The site on this Nocardioides DUF3806 domain-containing protein poses a mixed chemical problem: acidic side chains lie among hydrophobic helix and strand surfaces, so a binder must cover the nonpolar patches without stranding the charges. The binder here is a nanobody. All structures and outcomes are predicted, and none is measured.

Target: MPWFRKSSAEGPAPEATPGATETTPPAVERLTEDEVEWVRATIAELAEQGVRLGDIDDLGRHYDELLEGWLRLREADRPEPSGVLDQIGLAFGQHLADHTGLEWCVATDAQGVTIALHRPRTPGRVLLFPVDMVSKRWAAQETRVLPALARATIDAVLQIP

Starting nanobody and first baseline: QVQLQESGGGLVQAGGSLRLSCTVSGRTSDNGAIGWFRQAAGKGREFVAAMLWRGGSAYHTDSVKGRFTISKDSAKNTMYLQMNSLKPEDTAVYYCAHNNKGFTLIRKDESVNWGQGTQVTVSS

Co-folded model of the target and the binder:
């Protein structure tokens, strides 16, 4: 009796759009006042580090310097990057919001909860995850990417009514 | 390294209540999110509720809104899930989860720390 493997028609599926993690639309809620302040305060920490807020090229240089410095350490000596990724991811997201009119929200679905950007009057059309977007580039050890990623993302969002 | 210990599971009749607890140790900051996921037999793990450790904002999946309430006691490093009006479809292993990634994310396929799980069984 010959055994047949099932069909191998499982070729690569199209990748999700940048910043999107699910095909099912999540529920969104506005930030509370405490969450608004938390976003603002976290972004403000970059100014204390000499980053010009609102300047995507300066944010990109700061990201590159931190990643390059982090990579120069032996792997066992590398500090957990989550704090800096929050700072940079939120600042990156604020740049997107300022140039697209997207607004901060909290997105909830079966996979979890995360901070996001959405188009408030037409929910479900645009949902971006800026901290995740930056974190994925860091995990891939990519430098010199944030300004180009921001421009591409802004252009894509503005093409969606 | 963060360690999570769940308790409070058990067998209960439909319409009943349970309170789950998750004690957190090894936490190095007040950052991040903590929450509950559940896994019914033969299904994937799904989000139930979470809260930001800082600020106390809470989020619940639609199917449990109005019935389940997440809360915390920061002095005891303990998170709770009060589950009221339980239904047979709430039967699952409930997992506590903590996100080491900072302020903004608790999702099942990210860098999440998991507890061992506690069984909740709701009979008809």
């Amino acid at each position: 009796m010959p055994w047949f493997r099932k069909s191998s028609a499982e070729g690569p599926a199209p990748e999700a759009t940048p910043g999107a993690t699910e095909t099912t639309p999540p529920a969104v809620e506005r930030l509370t006042e405490d969450e608004v302040e938390w976003v603002r305060a976290t972004i403000a920490e970059l100014a204390e580090q000499g980053v010009r807020l609102g300047d995507i090229d300066d944010l990109g240089r700061h990201y590159d310097e931190l990643l390059e410095g982090w990579l120069r350490l032996r792997e066992a000596d590398r500090p957990e990057p989550s704090g800096v990724l929050d700072q940079i991811g939120l600042a990156f997201g604020q740049h997107l919001a300022d140039h697209t009119g997207l607004e901060w929200c909290v997105a909830t679905d079966a996979q979890g909860v995360t901070i996001a950007l959405h188009r408030p009057r037409t929910p479900g059309r645009v949902l971006l995850f800026p901290v995740d977007m930056v974190s994925k580039r860091w995990a891939a050890q990519e430098t010199r990417v944030l300004p180009a990623l921001a421009r591409a993302t802004i252009d894509a969002v503005l093409q969606i009514p | 390294q963060v360690q999570l210990q769940e308790s409070g599971g058990g067998l209960v009749q439909a319409g009943g209540s349970l309170r789950l607890s998750c004690t957190v140790s090894g936490r190095t900051s007040d950052n991040g999110a903590i929450g509950w996921f559940r896994q019914a037999a033969g299904k994937g793990r799904e989000f139930v509720a979470a809260m930001l450790w800082r600020g106390g904002s809470a989020y619940h999946t639609d199917s449990v809104k109005g019935r389940f309430t997440i809360s915390k006691d920061s002095a005891k490093n303990t998170m709770y899930l009060q589950m009221n009006s339980l239904k047979p479809e709430d039967t699952a292993v409930y997992y506590c989860a903590h996100n080491n990634k900072g302020f903004t994310l608790i999702r099942k396929d990210e860098s999440v720390n998991w507890g061992q799980g506690t069984q909740v069984t709701v009979s008809s």

Numbering is sequential along each chain, without an antibody scheme. Substituted residues belong to the binder, and their contact partners to the target.

## Candidate 1

S57D, F103M and I106P replace residues that hydrogen-bond to Thr32 and Glu35, touch Trp38, and pair with the Val113 backbone, respectively. In this model, they appear to leave binding far weaker. No reliable pose emerges; proline's missing amide hydrogen may break the pairing, and aspartate may repel Glu35.

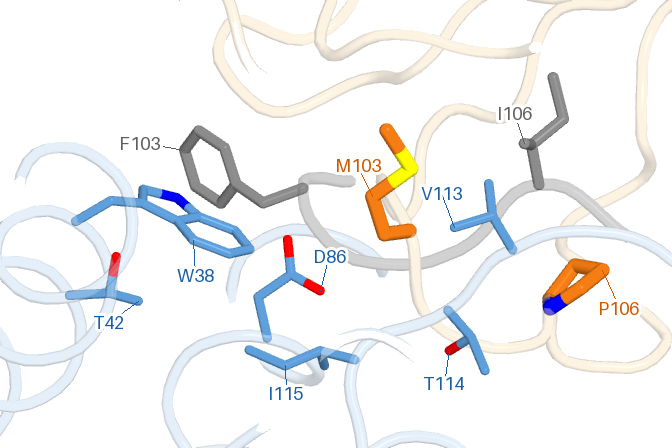
F103M and I106P overlaid on the earlier pose near target Trp38 and Val113, with old side chains gray, new ones orange and target residues blue. Only one of the repeated predictions is pictured each time, with dashes for its possible hydrogen bonds; the text goes by what most predictions agree on, which may be fewer bonds.

## Candidate 2

L52D, Y59L and L105I alter a leucine grazing Glu35, a tyrosine bonded to it, and a leucine against Thr114. The variant is predicted to lower affinity. Ile105 adds Trp38 and Ile115, but Asp52 has no steady partner and Leu59 keeps only Val113. Lost hydrogen bonding to Glu35 may be responsible.

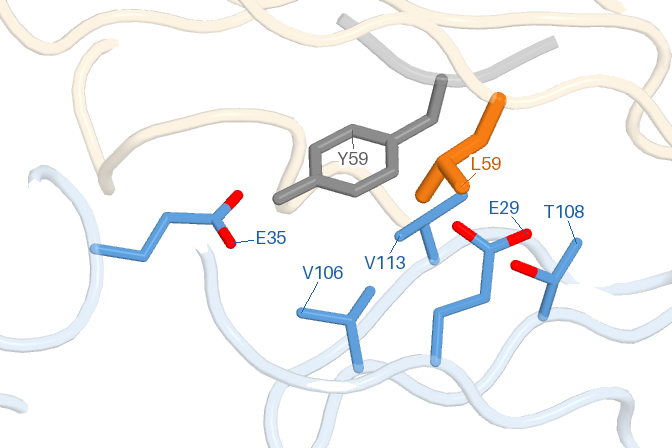
Y59L beside target Glu35, Val106 and Val113.

## Candidate 3

A50Q and G102L enlarge residues skimming Val113 and Asp86, while R107S removes salt bridges to Glu22 and Asp109. The model reports essentially unaltered binding, and the baseline stands. Gln50 meets Val113, Leu102 meets Trp38, and Ser107 bonds to the Gln111 backbone, perhaps offsetting the lost bridges.

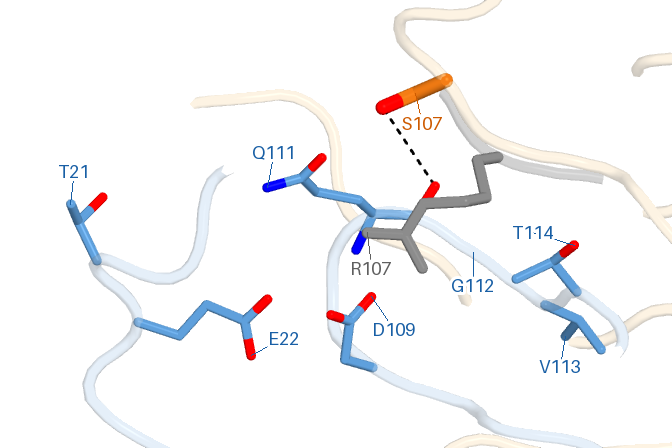
R107S near target Glu22, Asp109 and Gln111.

## Candidate 4

T104R and L105F replace two CDR3 residues contacting Thr114. Predicted binding strength seems higher than for the baseline, and both substitutions are carried forward. Arg104 lies against Trp38, while Phe105 spans Trp38, Val106, Val113, Thr114 and Ile115. The ring plausibly fills this hydrophobic patch better, although either substitution could contribute.

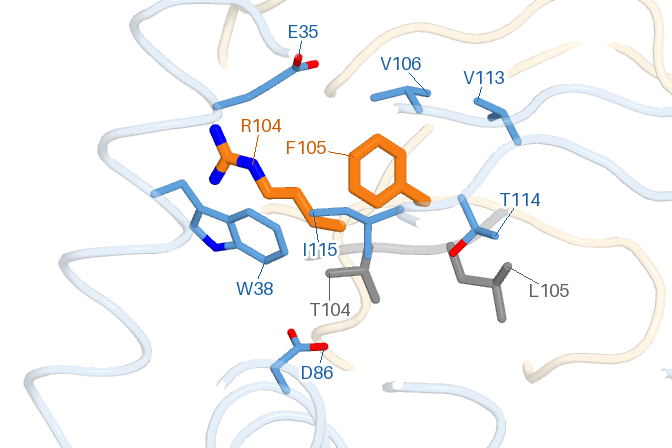
L105F and T104R among target Trp38, Val113 and Ile115.

## Candidate 5

S57N, F103M and R107L change a serine near Thr32, a ring against Ser82 and Leu85, and the arginine bridging to Asp109. Modelled binding appears no better or worse, so none is kept. In a shifted pose, Met103 reaches Trp38 and Ile115, and binder Arg104 pairs with Asp132, possibly compensating for the lost bridge.

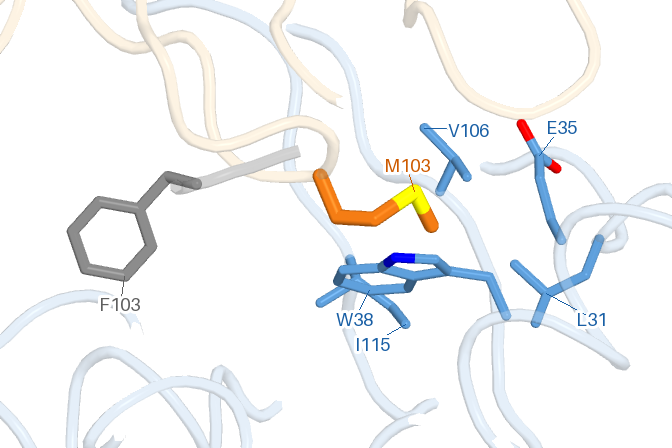
F103M near target Trp38 and Ile115, with the old binder overlaid on the new pose.

## Candidate 6

R104G removes a side chain resting on Trp38, and I106L alters the backbone partner of Val113. The variant is predicted to preserve affinity and is not adopted. Leu106 keeps the pairing, Gly104 loses contact, and binder Asn31 picks up Trp38, suggesting that the arginine is dispensable here.

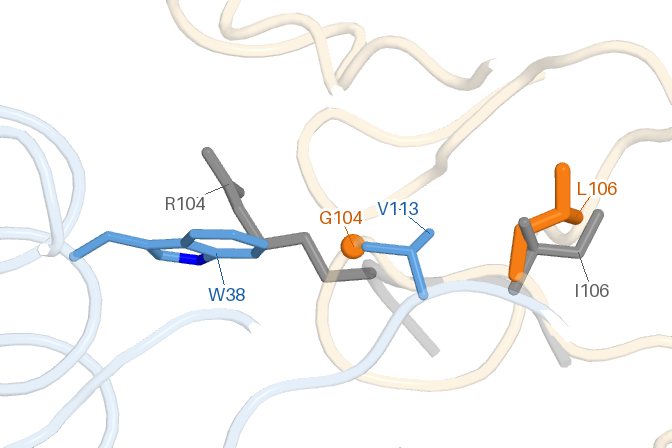
I106L and R104G with target Trp38 and Val113.

## Candidate 7

A50I, R104H and R107H replace residues that graze Val113, touch Trp38 and bridge to Asp109, respectively. The model indicates severely impaired binding. The pose moves, with Ile50 against Val113 and His104 bonded to Asp132. Because earlier candidates tolerate losing the Asp109 bridge, that loss alone seems an insufficient explanation.

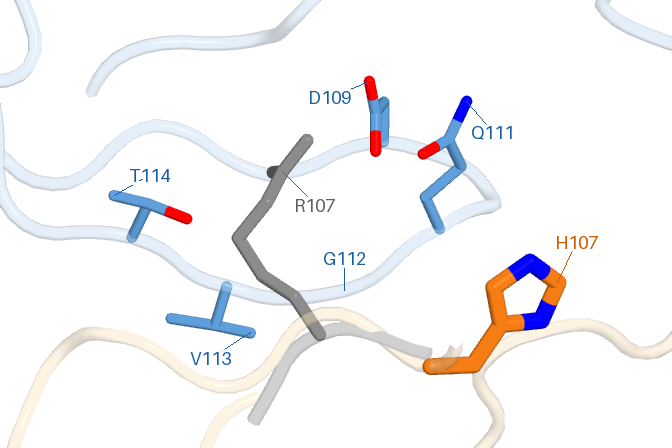
R107H beside target Asp109 and Gln111.

## Candidate 8

F103G and F105L remove two rings, one against Ser82 and Leu85, the other across the Trp38 patch. Computed binding strength falls below the baseline. Gly103 bonds to Asp86 through its backbone, and Leu105 reaches only Val113 and Thr114, so less nonpolar surface is probably buried.

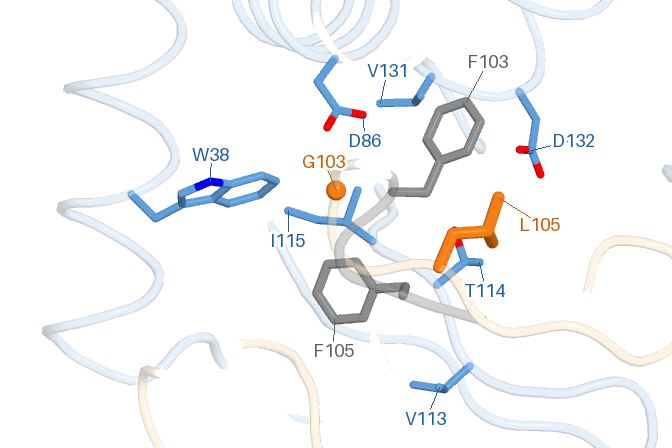
F105L and F103G near target Trp38, Asp86 and Val113.

## Candidate 9

Y59E, F105Y and R107K change the partners of Glu35, the Trp38 patch and Asp109. In this model, they appear to leave a much poorer binder. Glu59 sits near Glu29, Tyr105 touches only Val113, and Lys107 forms no salt bridge. Repulsion between the carboxylates likely compounds the reduced packing.

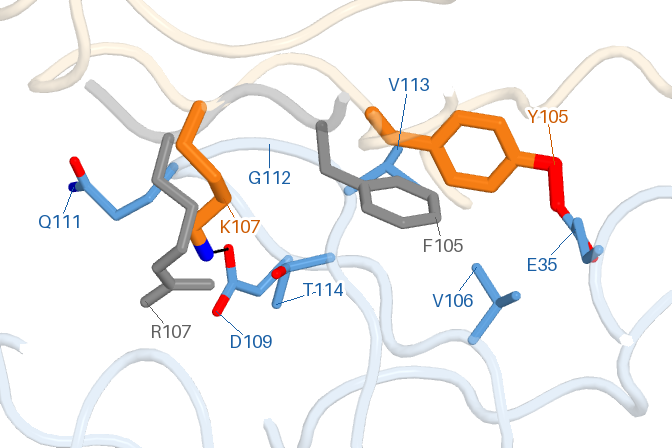
R107K and F105Y near target Asp109 and Val113.

## Candidate 10

A50Y enlarges an alanine grazing Val113, and D109H replaces a binder aspartate with no steady partner. The pair is predicted to be affinity-lowering. Tyr50 meets Val113 and His109 meets Lys136, but the pose shifts and binder Tyr59 loses its Glu35 bond. Bulk at position 50 may displace its neighbours.

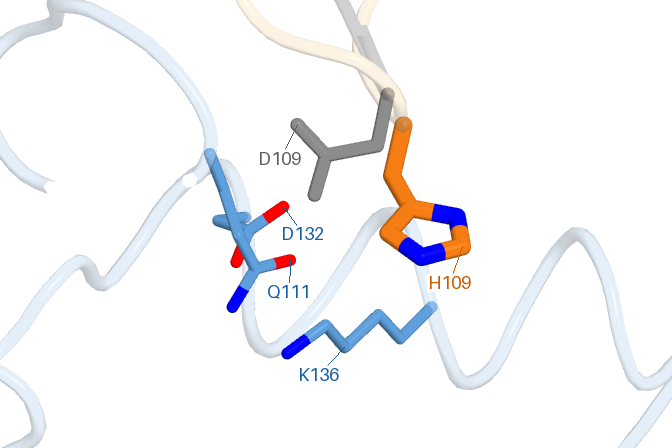
D109H near target Asp132 and Lys136, with the old binder overlaid on the new pose.

## Candidate 11

L52R, K101S and I106L replace a leucine without steady contact, a lysine touching Glu80 and Ser82, and the backbone partner of Val113. The model reports improved binding, and all three enter the baseline. Arg52 forms a salt bridge with Glu35 and lies on Trp38, Ser101 hydrogen-bonds to Asp86, and Leu106 keeps the pairing. Satisfying two target carboxylates plausibly explains the gain.

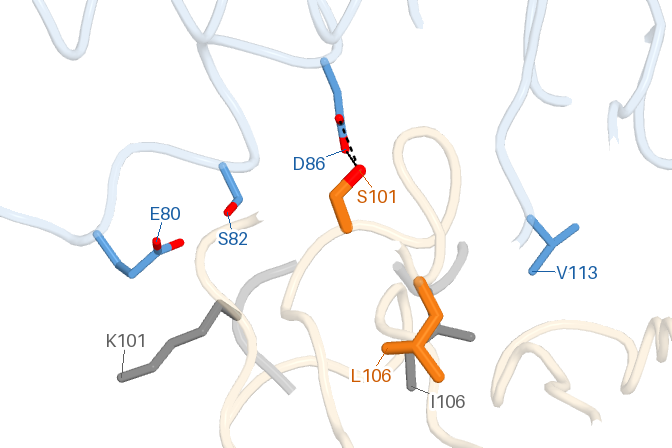
I106L and K101S with target Glu80, Asp86 and Val113.

## Candidate 12

R52F, R54W and F105W replace two arginines on Trp38 and the ring now contacting Val113. Predicted binding strength seems far below the baseline. Phe52 cannot keep the Glu35 bridge, Trp54 finds no steady partner, and Trp105 moves to Thr114. This acidic region apparently prefers cations to additional rings.

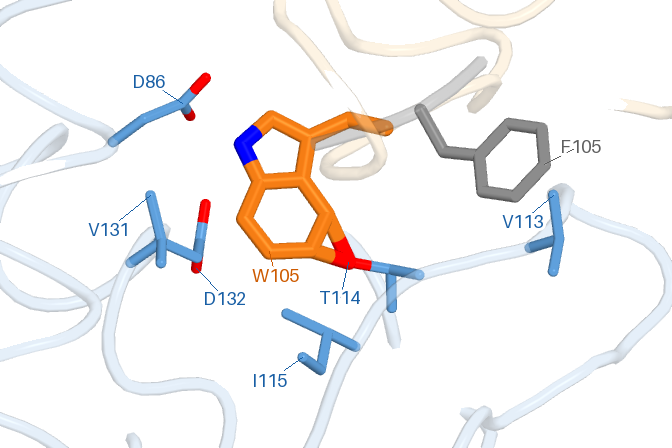
F105W beside target Val113 and Thr114.

## Candidate 13

R54K and Y59K replace an arginine on Trp38 and the tyrosine bonded to Glu35. Modelled binding appears weaker. Lys59 bridges to both Glu29 and Glu35, yet Lys54 scarcely reaches Trp38. The new charge pairs may not repay the loss of flat guanidinium and aromatic surfaces.

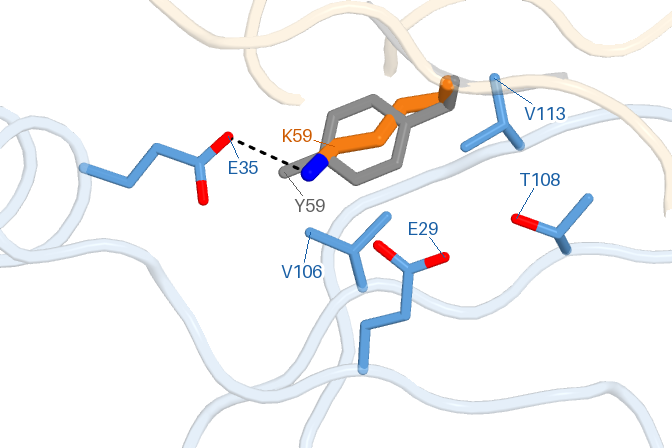
Y59K near target Glu29 and Glu35.

## Candidate 14

N100Y alters a residue against Glu80, while F105G and L106R alter two contacting Val113. The variant is predicted to lower affinity sharply. Tyr100 keeps Glu80 and Arg106 bridges to Asp109, but the pose shifts and Gly105 takes over the Val113 backbone pairing. A slipped strand register and the missing ring are plausible causes.

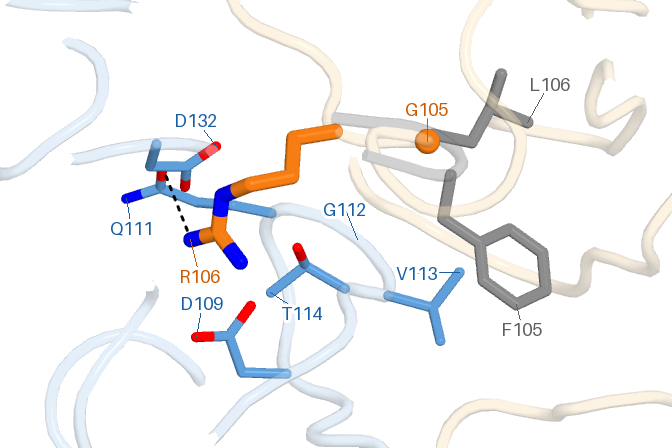
L106R and F105G near target Asp109 and Val113, with the old binder overlaid on the new pose.

## Candidate 15

F103L, F105W and R107V replace a ring now nestled among Trp38, Val39, Thr42, Leu90 and Ile115, and the partners of Val113 and Asp109. The model indicates greatly impaired binding. Leu103 retains only Trp38 and Leu90, Trp105 adds Thr114, and Val107 touches Thr114 alone. An underfilled pocket and excess bulk at 105 may both contribute.

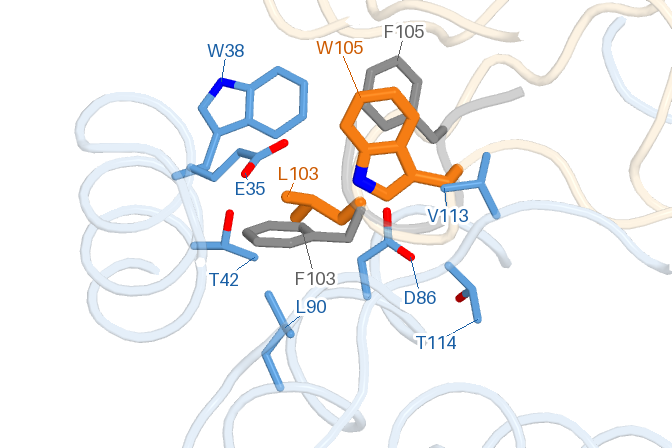
F103L and F105W among target Trp38, Leu90 and Val113.

## Candidate 16

N31M, Y59M and R107Y change the partners of Trp38, Glu35 and Asp109, respectively. Computed binding strength seems much lower than for the baseline. Met31 keeps Trp38 and Tyr107 hydrogen-bonds to Asp109, but Met59 holds only Val113, and binder Arg52 leaves Trp38. Disrupted CDR2 contacts are a likely cause.

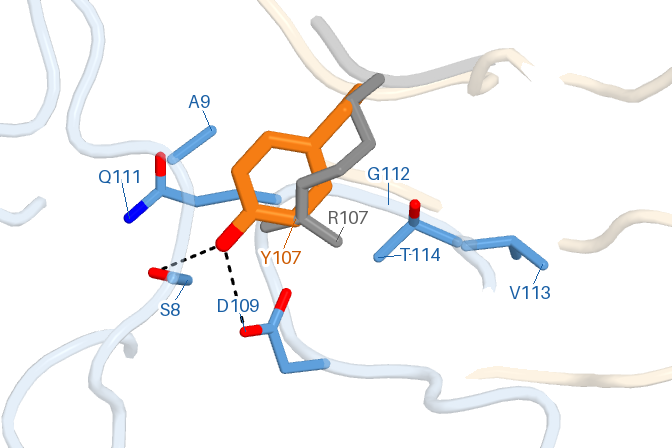
R107Y beside target Asp109, Gln111 and Gly112.

## What the predictions favor

The best design is candidate 11, which carries L52R, K101S, T104R, L105F and I106L and is predicted to bind far better than the start.

Final sequence: QVQLQESGGGLVQAGGSLRLSCTVSGRTSDNGAIGWFRQAAGKGREFVAAMRWRGGSAYHTDSVKGRFTISKDSAKNTMYLQMNSLKPEDTAVYYCAHNNSGFRFLRKDESVNWGQGTQVTVSS

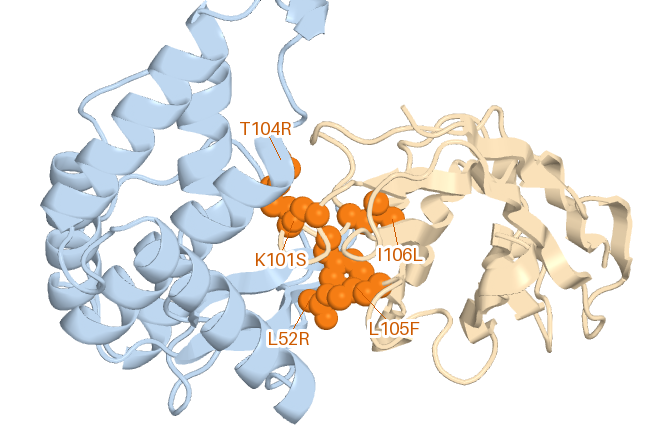
The final complex, with target pale blue, binder pale orange and side chains that differ from the start as orange spheres.

The predictions favor a CDR3 that pairs with the target backbone, joining binder positions 103, 106 and 108 to Ile115, Val113 and Gln111. Phenylalanines at 103 and 105 cover the adjoining hydrophobic surface, isoleucine or leucine suits 106, and framework Phe47 lies across the target's Ala110 turn. Around this core, target acids receive complementary partners: Arg52 and Tyr59 for Glu35, Ser101 for Asp86, and the more replaceable Arg107 for Asp109. Binder arginines 52 and 54 also rest on Trp38.

The predictions disfavor proline or arginine at 106, glycine or tryptophan at 105, acidic residues in CDR2, and replacement of binder Tyr59. Because every candidate combines substitutions, these individual preferences remain inferences.